# Mutating a minibinder against a Pseudonocardiales helix-turn-helix protein

The target was a helix-turn-helix domain-containing protein from Pseudonocardiales.

Target sequence, possibly a single domain of the protein: MVTQTWGSAECAAAWGVKPATWLGYVSRGQAPAPLPEPDAQGRKRWDADEVRDYPRPGAGRSRAGAGAEADALLGQMREVAERLEELRGRQQELLTTGKQQGLETSAMAKALGISRQTAYAWLKE

Starting binder sequence: SAARTIRRFSALAREFDSDLVDLMEIDPSRFSRAELRRRIRRLTRKLRELERRLAESPALRLRADEVAEARQIFSEQAAKLGFQ

All structures and binding effects described here were predicted by computation, and none was measured.

1. The mutation E25I, in helix 1 of the starting binder, was predicted to impair binding severely. E25 had formed a hydrogen bond with target S8 and rested against target L23, whereas the mutant could not be placed reliably on the target. Isoleucine branches at its beta carbon, next to the backbone, and that shape may have fitted this site poorly. The starting design was retained.

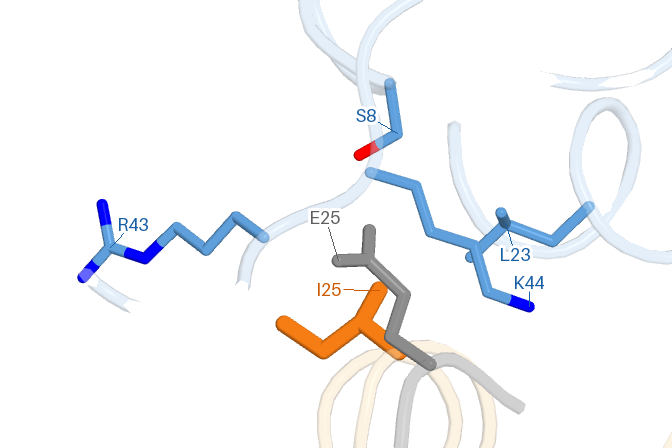
Binder mutation E25I, with the old side chain in gray, the new one in orange, and target S8, L23, R43 and K44 in blue. Throughout, dashed lines are the polar contacts of just the one model drawn; the text counts only contacts that most of the models share.

2. L62A, in helix 3, left predicted binding essentially unchanged. Neither leucine nor alanine made lasting contact with the target, which probably explains why shortening the side chain mattered so little. Binder E66 gained some packing against target K18, with no evident benefit, and the mutation was not kept.

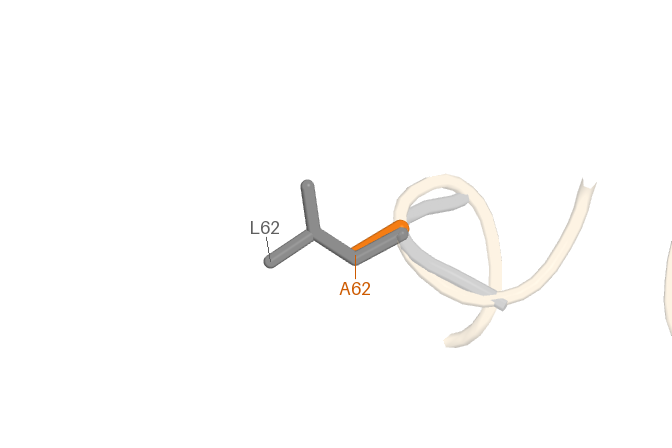
Binder mutation L62A, with the old binder laid onto the new pose and no target residue near enough to draw.

3. A mutant combining A2S, D17E, E25M and R63K outperformed the starting design in silico. In helix 1, D17 had formed a salt bridge with target K18; the longer E17 instead lay against target A20 and hydrogen-bonded to its backbone. M25 gave up the hydrogen bond to target S8 but fitted its flexible, nonpolar chain among target S8, L23, R43, K44 and W46. Binder S2 had no stable contact, K63 in helix 3 only grazed target E85, and binder M24 lost its contact with target A20. Positions 17 and 25 changed their contacts most, but no single mutation could be credited. This mutant became the best design so far.

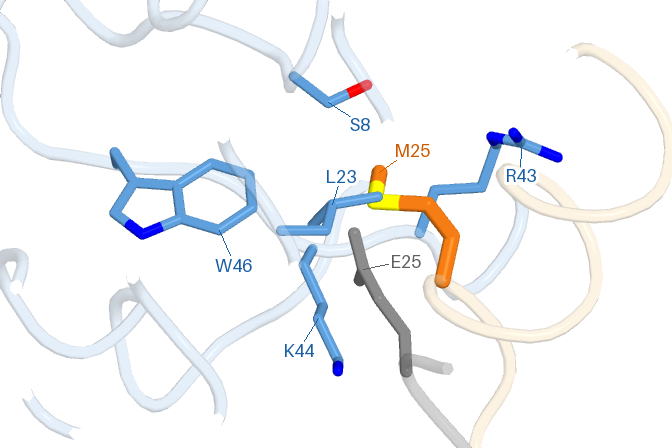
Binder mutation E25M among target S8, L23, R43, K44 and W46.

4. With E17L, the design was far less likely to bind, by the model. Glutamate had touched target A20 and hydrogen-bonded to its backbone, and with leucine no dependable binding arrangement emerged. A leucine side chain cannot form hydrogen bonds, which suggested that the site needed a polar group. E17 stayed.

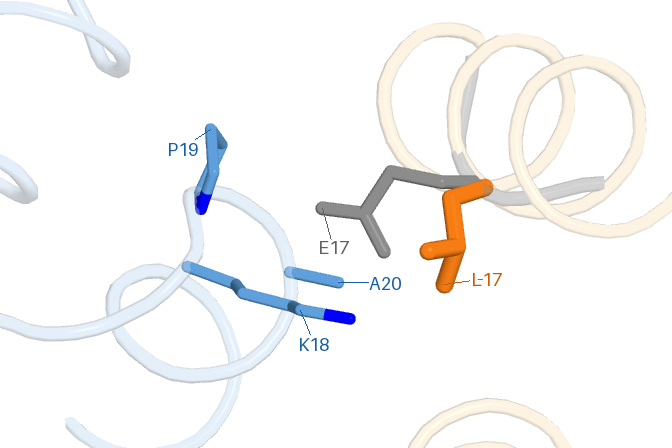
Binder mutation E17L, with the mutant laid onto the earlier design's pose beside target K18, P19 and A20.

5. Q77Y, in helix 3, was predicted to strengthen binding. Glutamine had no persistent partner on the target, and the larger tyrosine only brushed target S27 and K44. Elsewhere, binder E17 gained packing against target K18, and the backbone of binder M25 formed a hydrogen bond with that of target K44, while binder L20 lost contact with target A20. Tyrosine's own contacts hardly explained the gain, so its effect may have been indirect. Q77Y was carried forward.

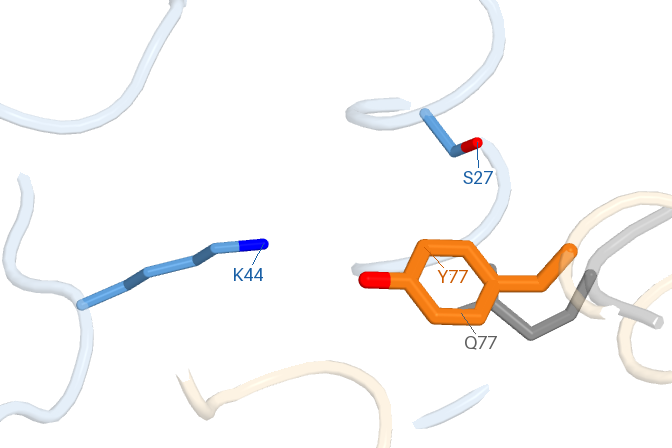
Binder mutation Q77Y near target S27 and K44.

6. The helix 1 mutant R7K performed about as well in silico as the best design so far. Arginine had lain against target G89 and E93 and formed a salt bridge with the latter, but lysine, equally charged and shorter, held no steady contact. The salt bridge from binder K63 to target E85 and the contact from binder S1 to target E125 also disappeared, and binder R61 approached the like-charged target R88. The contacts did not explain why these changes cost so little. R7 was retained.

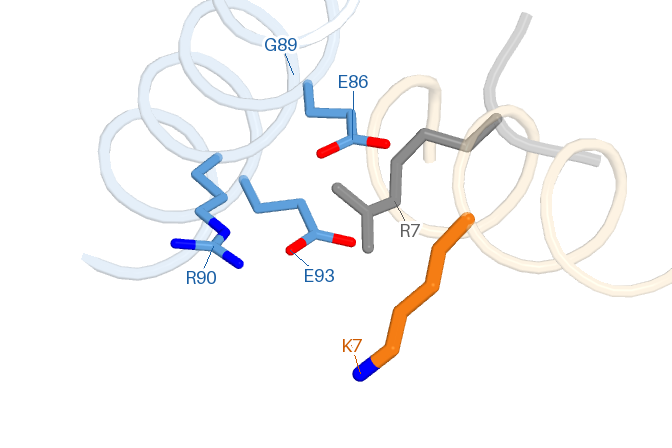
Binder mutation R7K opposite target E86, G89, R90 and E93.

7. V21Q, in helix 1, was expected to reduce affinity sharply. Valine had covered a nonpolar patch formed by target P19, A20 and L23. Glutamine still reached P19 and L23 but no longer A20, and packing was also lost between binder E17 and target K18, binder E69 and target T21, and binder S1 and target E125. A longer side chain with a polar amide probably sat badly on this patch and disturbed the surrounding fit. The mutant was discarded.

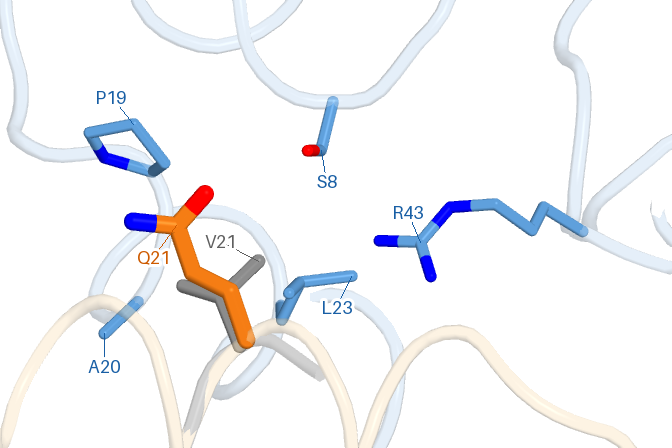
Binder mutation V21Q with target S8, P19, A20, L23 and R43.

8. A3N made no appreciable difference to predicted binding. Near the start of helix 1, alanine and asparagine both leaned on target Q92, and the added amide found no new partner. The best design so far kept A3.

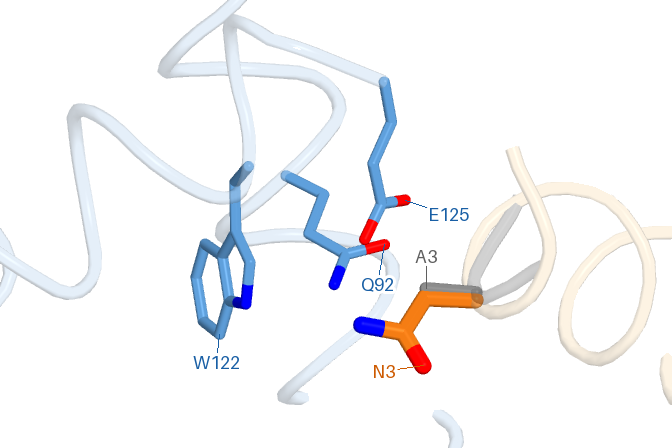
Binder mutation A3N near target Q92, W122 and E125, with the old binder laid onto the new pose.

9. Together, M25E, I26K, D27G and E49R left the design about as likely to bind, by the model. Compared with methionine, E25 lost packing against target K44 and W46, but it hydrogen-bonded to target S8, formed a salt bridge with target R43 and preserved the backbone bond to K44. Binder D22 meanwhile lost its own salt bridge to R43. In the binder's adjoining loop, K26 rested against target R43 and G27 skimmed target K44, while position 49 in helix 2 remained without a stable contact. Polar gains may have offset the losses, though the individual effects could not be separated. None of these mutations was kept.

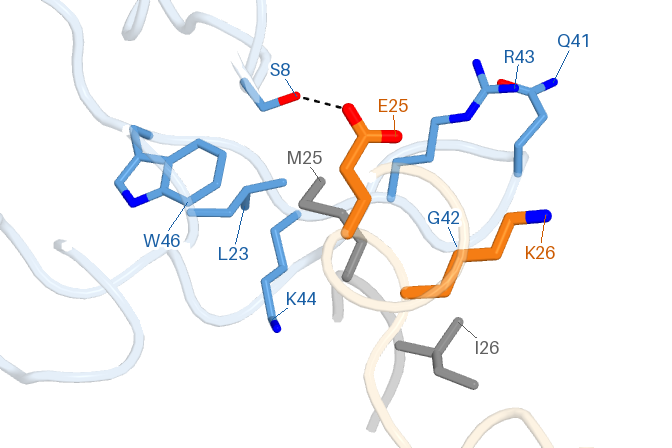
Binder mutations M25E and I26K with target S8, L23, Q41, G42, R43, K44 and W46.

10. The combination of S2Q, R14K, M24F and K80G was predicted to weaken binding greatly. No trustworthy placement of the mutant was found. Previously, binder R14 had formed a salt bridge with target E86, binder M24 had touched target L23 and made a backbone hydrogen bond to target K44, and binder K80 had hydrogen-bonded to target S27. Binder S2 had scarcely reached target E125. A rigid ring at position 24 might have crowded the interface, and glycine at position 80 removed a hydrogen-bonding side chain and might have loosened helix 3. The cause could not be assigned to any one mutation, and all were dropped.

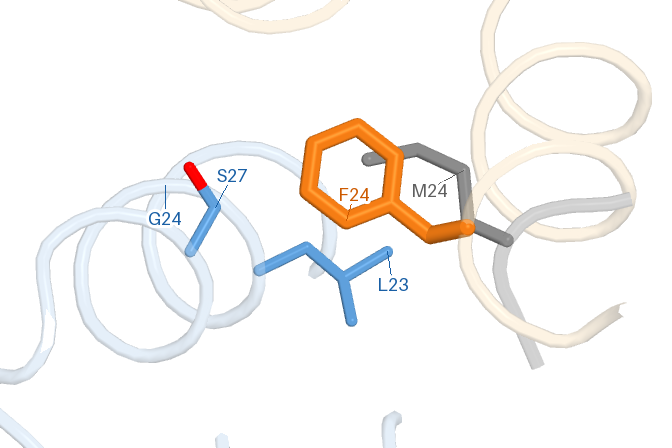
Binder mutation M24F beside target L23, G24 and S27.

11. I26V, in the loop after helix 1, was expected to enhance affinity. Isoleucine had made only glancing contact with target G42 and K44. Valine, smaller by one carbon, settled against target R43, and binder R30 gained contact with target G42. The smaller side chain plausibly let the binder's loop fit more closely against this loop of the target. The mutant became the best design so far.

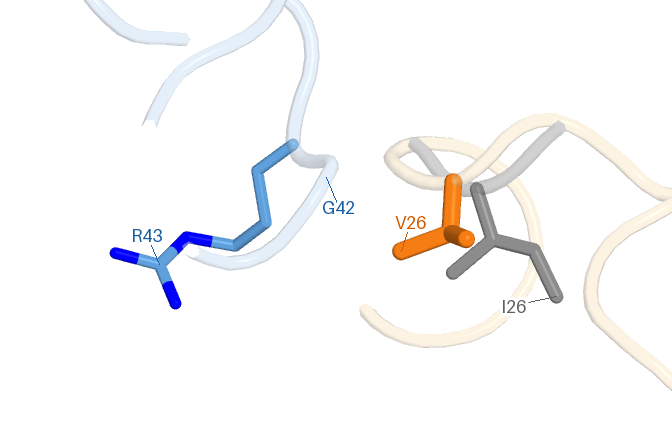
Binder mutation I26V next to target G42 and R43.

12. S2A, a return to the starting residue, had a neutral effect on predicted binding. Serine at this tip of helix 1 had only brushed target E125, and alanine made no lasting contact, so the hydroxyl group appeared to contribute little. S2 remained.

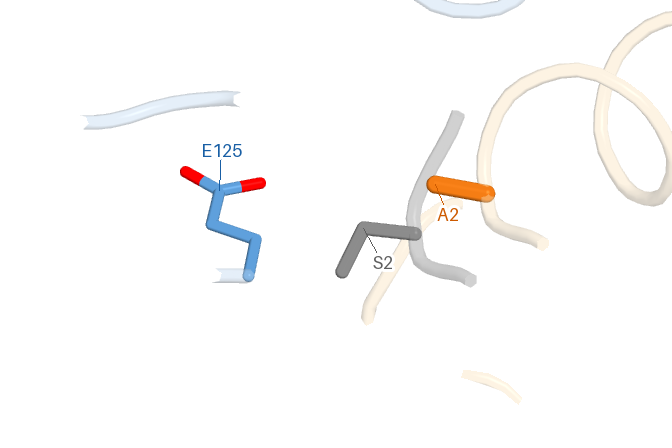
Binder mutation S2A near target E125.

13. The E17M mutant underperformed the best design so far in silico. Glutamate had lain against target K18 and A20 and hydrogen-bonded to the A20 backbone, whereas methionine merely grazed A20. Binder E69 also lost its packing against target T21. Methionine is long and flexible like glutamate, so the missing carboxylate seemed a likelier cause than a lack of reach. The mutation was rejected.

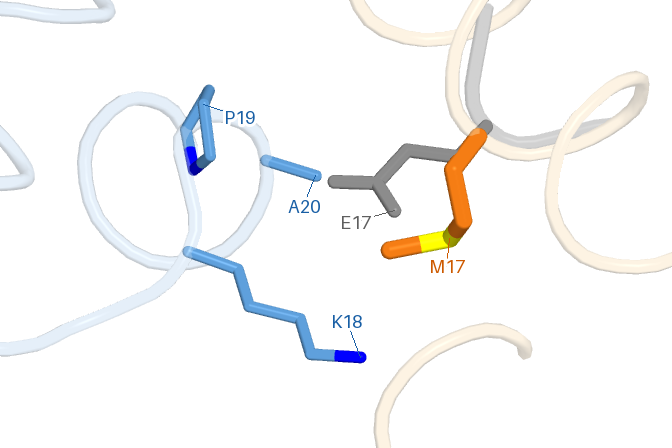
Binder mutation E17M with target K18, P19 and A20.

14. E17V was predicted to impair binding. The short, nonpolar valine hardly reached target A20 and reproduced neither glutamate's hydrogen bond nor its contact with target K18. Farther away, binder A3 replaced binder R7 against target G89, and binder K63 lost its salt bridge with target E85. The result again pointed to a need for a hydrogen-bond acceptor, probably an acidic one given the lysine nearby. E17 was kept.

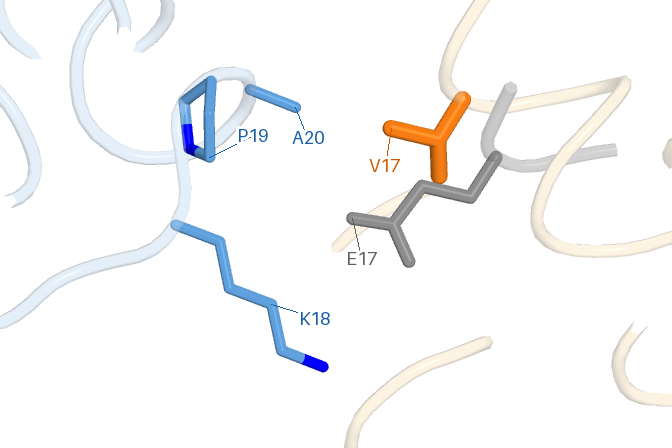
Binder mutation E17V with target K18, P19 and A20.

15. Expected affinity was about the same after M25D. Aspartate lacked methionine's packing against target K44 and W46, but it hydrogen-bonded to target S8, still touched target L23 and R43, and kept the backbone bond to K44. Binder L20 regained contact with target A20, while the salt bridge from binder R14 to target E86 was lost, as was the packing of binder E17 and E69 against target K18 and T21, respectively. The site apparently accepted a hydrogen bond in exchange for broader packing. M25 stayed in the design.

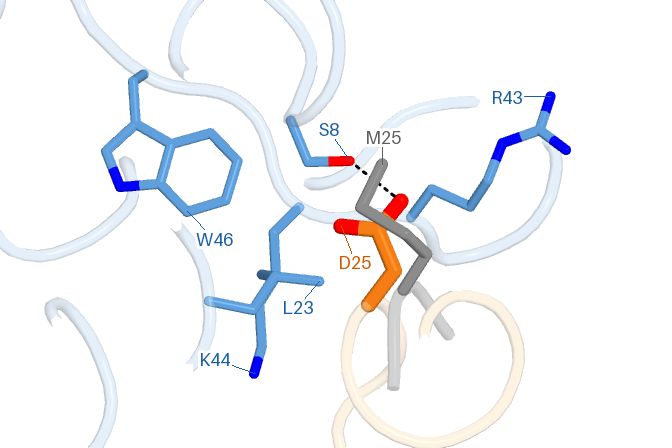
Binder mutation M25D among target S8, L23, R43, K44 and W46.

16. M25Y made the design much less likely to bind, by the model. Tyrosine kept most of methionine's contacts and added packing against target G7 and a hydrogen bond to the backbone of target S8, although it no longer touched target L23. Binder D27 also gained a backbone bond with target G42. However, binder E17 lost its hydrogen bond to target A20, binder R14 its salt bridge with target E86, and binder E69 its packing against target T21. Those last two losses had been tolerated with aspartate, so the ring may have done its harm by disrupting the fit at target L23 and A20. The mutant was set aside.

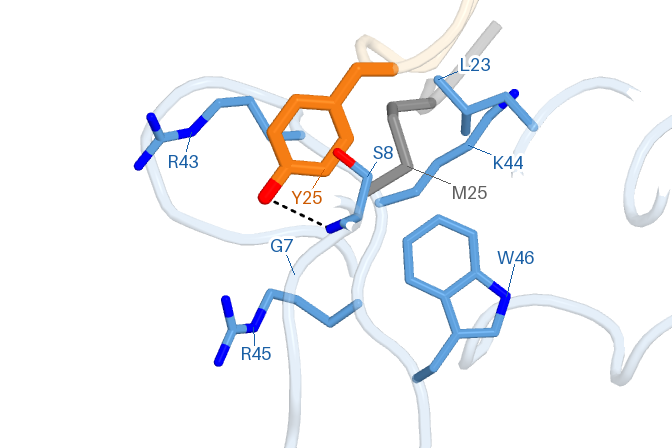
Binder mutation M25Y among target G7, S8, L23, R43, K44, R45 and W46.

17. In silico, M25Q was on a par with the best design so far. Glutamine gave up packing against target K44 and W46 but hydrogen-bonded to target S8, and it preserved the contacts with target L23 and R43 and the backbone bond to K44. Binder V26 gained contact with target G42. Because a neutral amide behaved much like the acids, charge seemed to matter less here than shape. The mutation was not adopted.

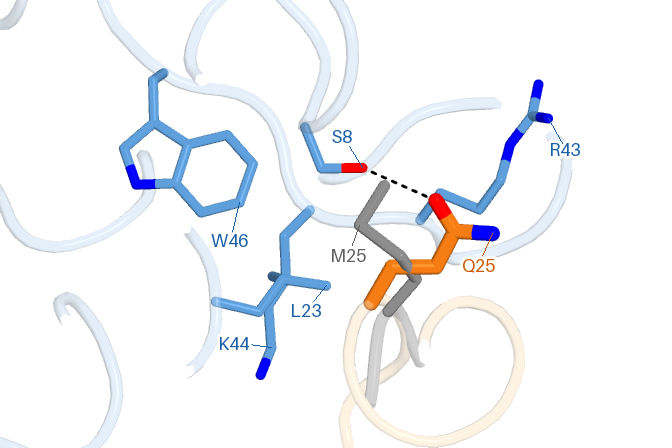
Binder mutation M25Q among target S8, L23, R43, K44 and W46.

18. A mutant carrying S10E, E17F, M25E and A70Q was expected to reduce affinity. In helix 1, where S10 had grazed target E85, E10 put a negative charge near the negative target E86, and F17 held none of glutamate's contacts. Binder E25 hydrogen-bonded to target S8, and Q70 in helix 3 made a new hydrogen bond to target T21. The binder shifted as a whole, bringing its E66 near the like-charged target E82. Its L20 and V26 gained packing, but its R7, R14 and V21 lost interactions with target G89, E86 and L23, respectively. Charge repulsion and the loss of E17 were plausible causes, though this mutant isolated neither. It was not carried forward.

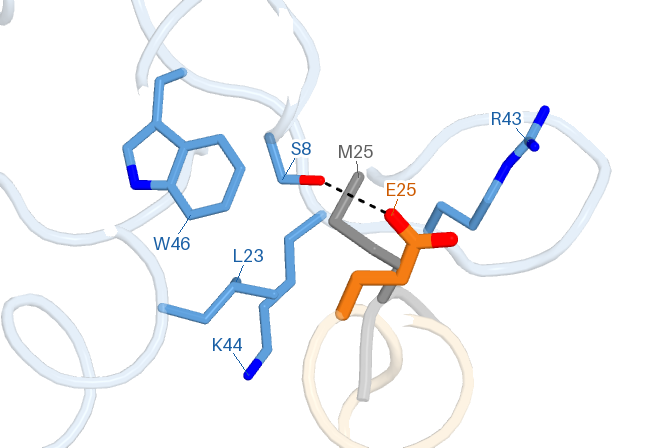
Binder mutation M25E with target S8, L23, R43, K44 and W46.

19. A3S was predicted neither to improve nor to impair binding appreciably. Alanine had rested against target Q92, whereas serine only skimmed target E125, which suggested that the Q92 contact was dispensable. A3 was retained.

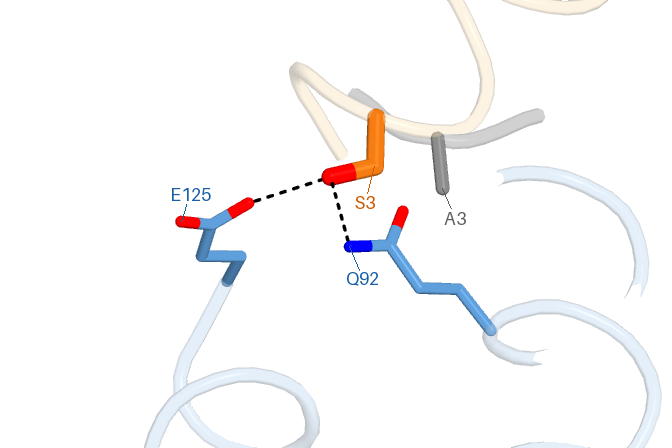
Binder mutation A3S near target Q92 and E125.

The best design overall was mutant 11, which carried A2S, D17E, E25M, I26V, R63K and Q77Y. It far outperformed the starting design in silico, and its interface was predicted with confidence.

Final binder sequence: SSARTIRRFSALAREFESDLVDLMMVDPSRFSRAELRRRIRRLTRKLRELERRLAESPALRLKADEVAEARQIFSEYAAKLGFQ

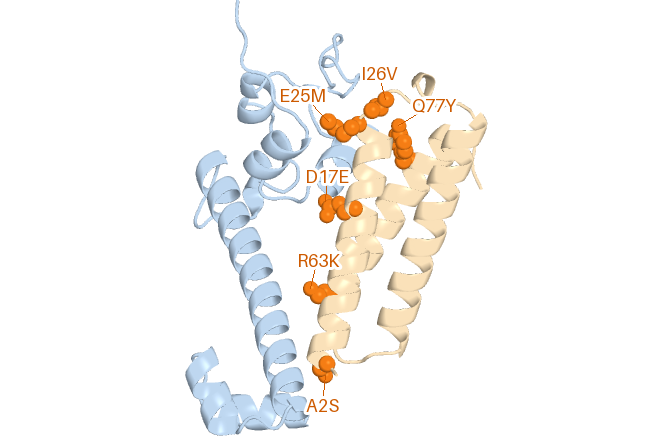
The whole final complex, with the target in pale blue, the binder in pale orange and the side chains that differ from the start as orange spheres.

Against this target, the predictions favored a binder whose helix 1 fitted closely over target K18, P19, A20 and L23. At binder position 17 they favored glutamate, which hydrogen-bonded to the target backbone, and at position 21 a compact, nonpolar valine. Binder position 25, lying among target S8, L23 and R43 with its backbone bonded to target K44, accepted methionine, glutamine or aspartate, and apparently glutamate too. Valine was preferred to isoleucine at binder position 26, and tyrosine to glutamine at position 77, the latter for unclear reasons.

Around this center, the favored design matched the target's charges. Binder R7, R14 and K63 paired with target E93, E86 and E85, and binder E66 and E76 with target K18 and R28. Binder E69 and K80 hydrogen-bonded to target T21 and S27, while binder I6, M24 and I73 lay against target E85, L23 and G24. Most of these contacts were not tested singly, and the salt bridges of R7, R14 and K63 could each be lost with little predicted cost. Binder positions 2, 3 and 62 tolerated the substitutions tried on their own.

The predictions disfavored a nonpolar side chain at binder position 17, a longer polar one such as glutamine at position 21, and beta-branched isoleucine or bulky tyrosine at position 25, even though tyrosine made new contacts of its own.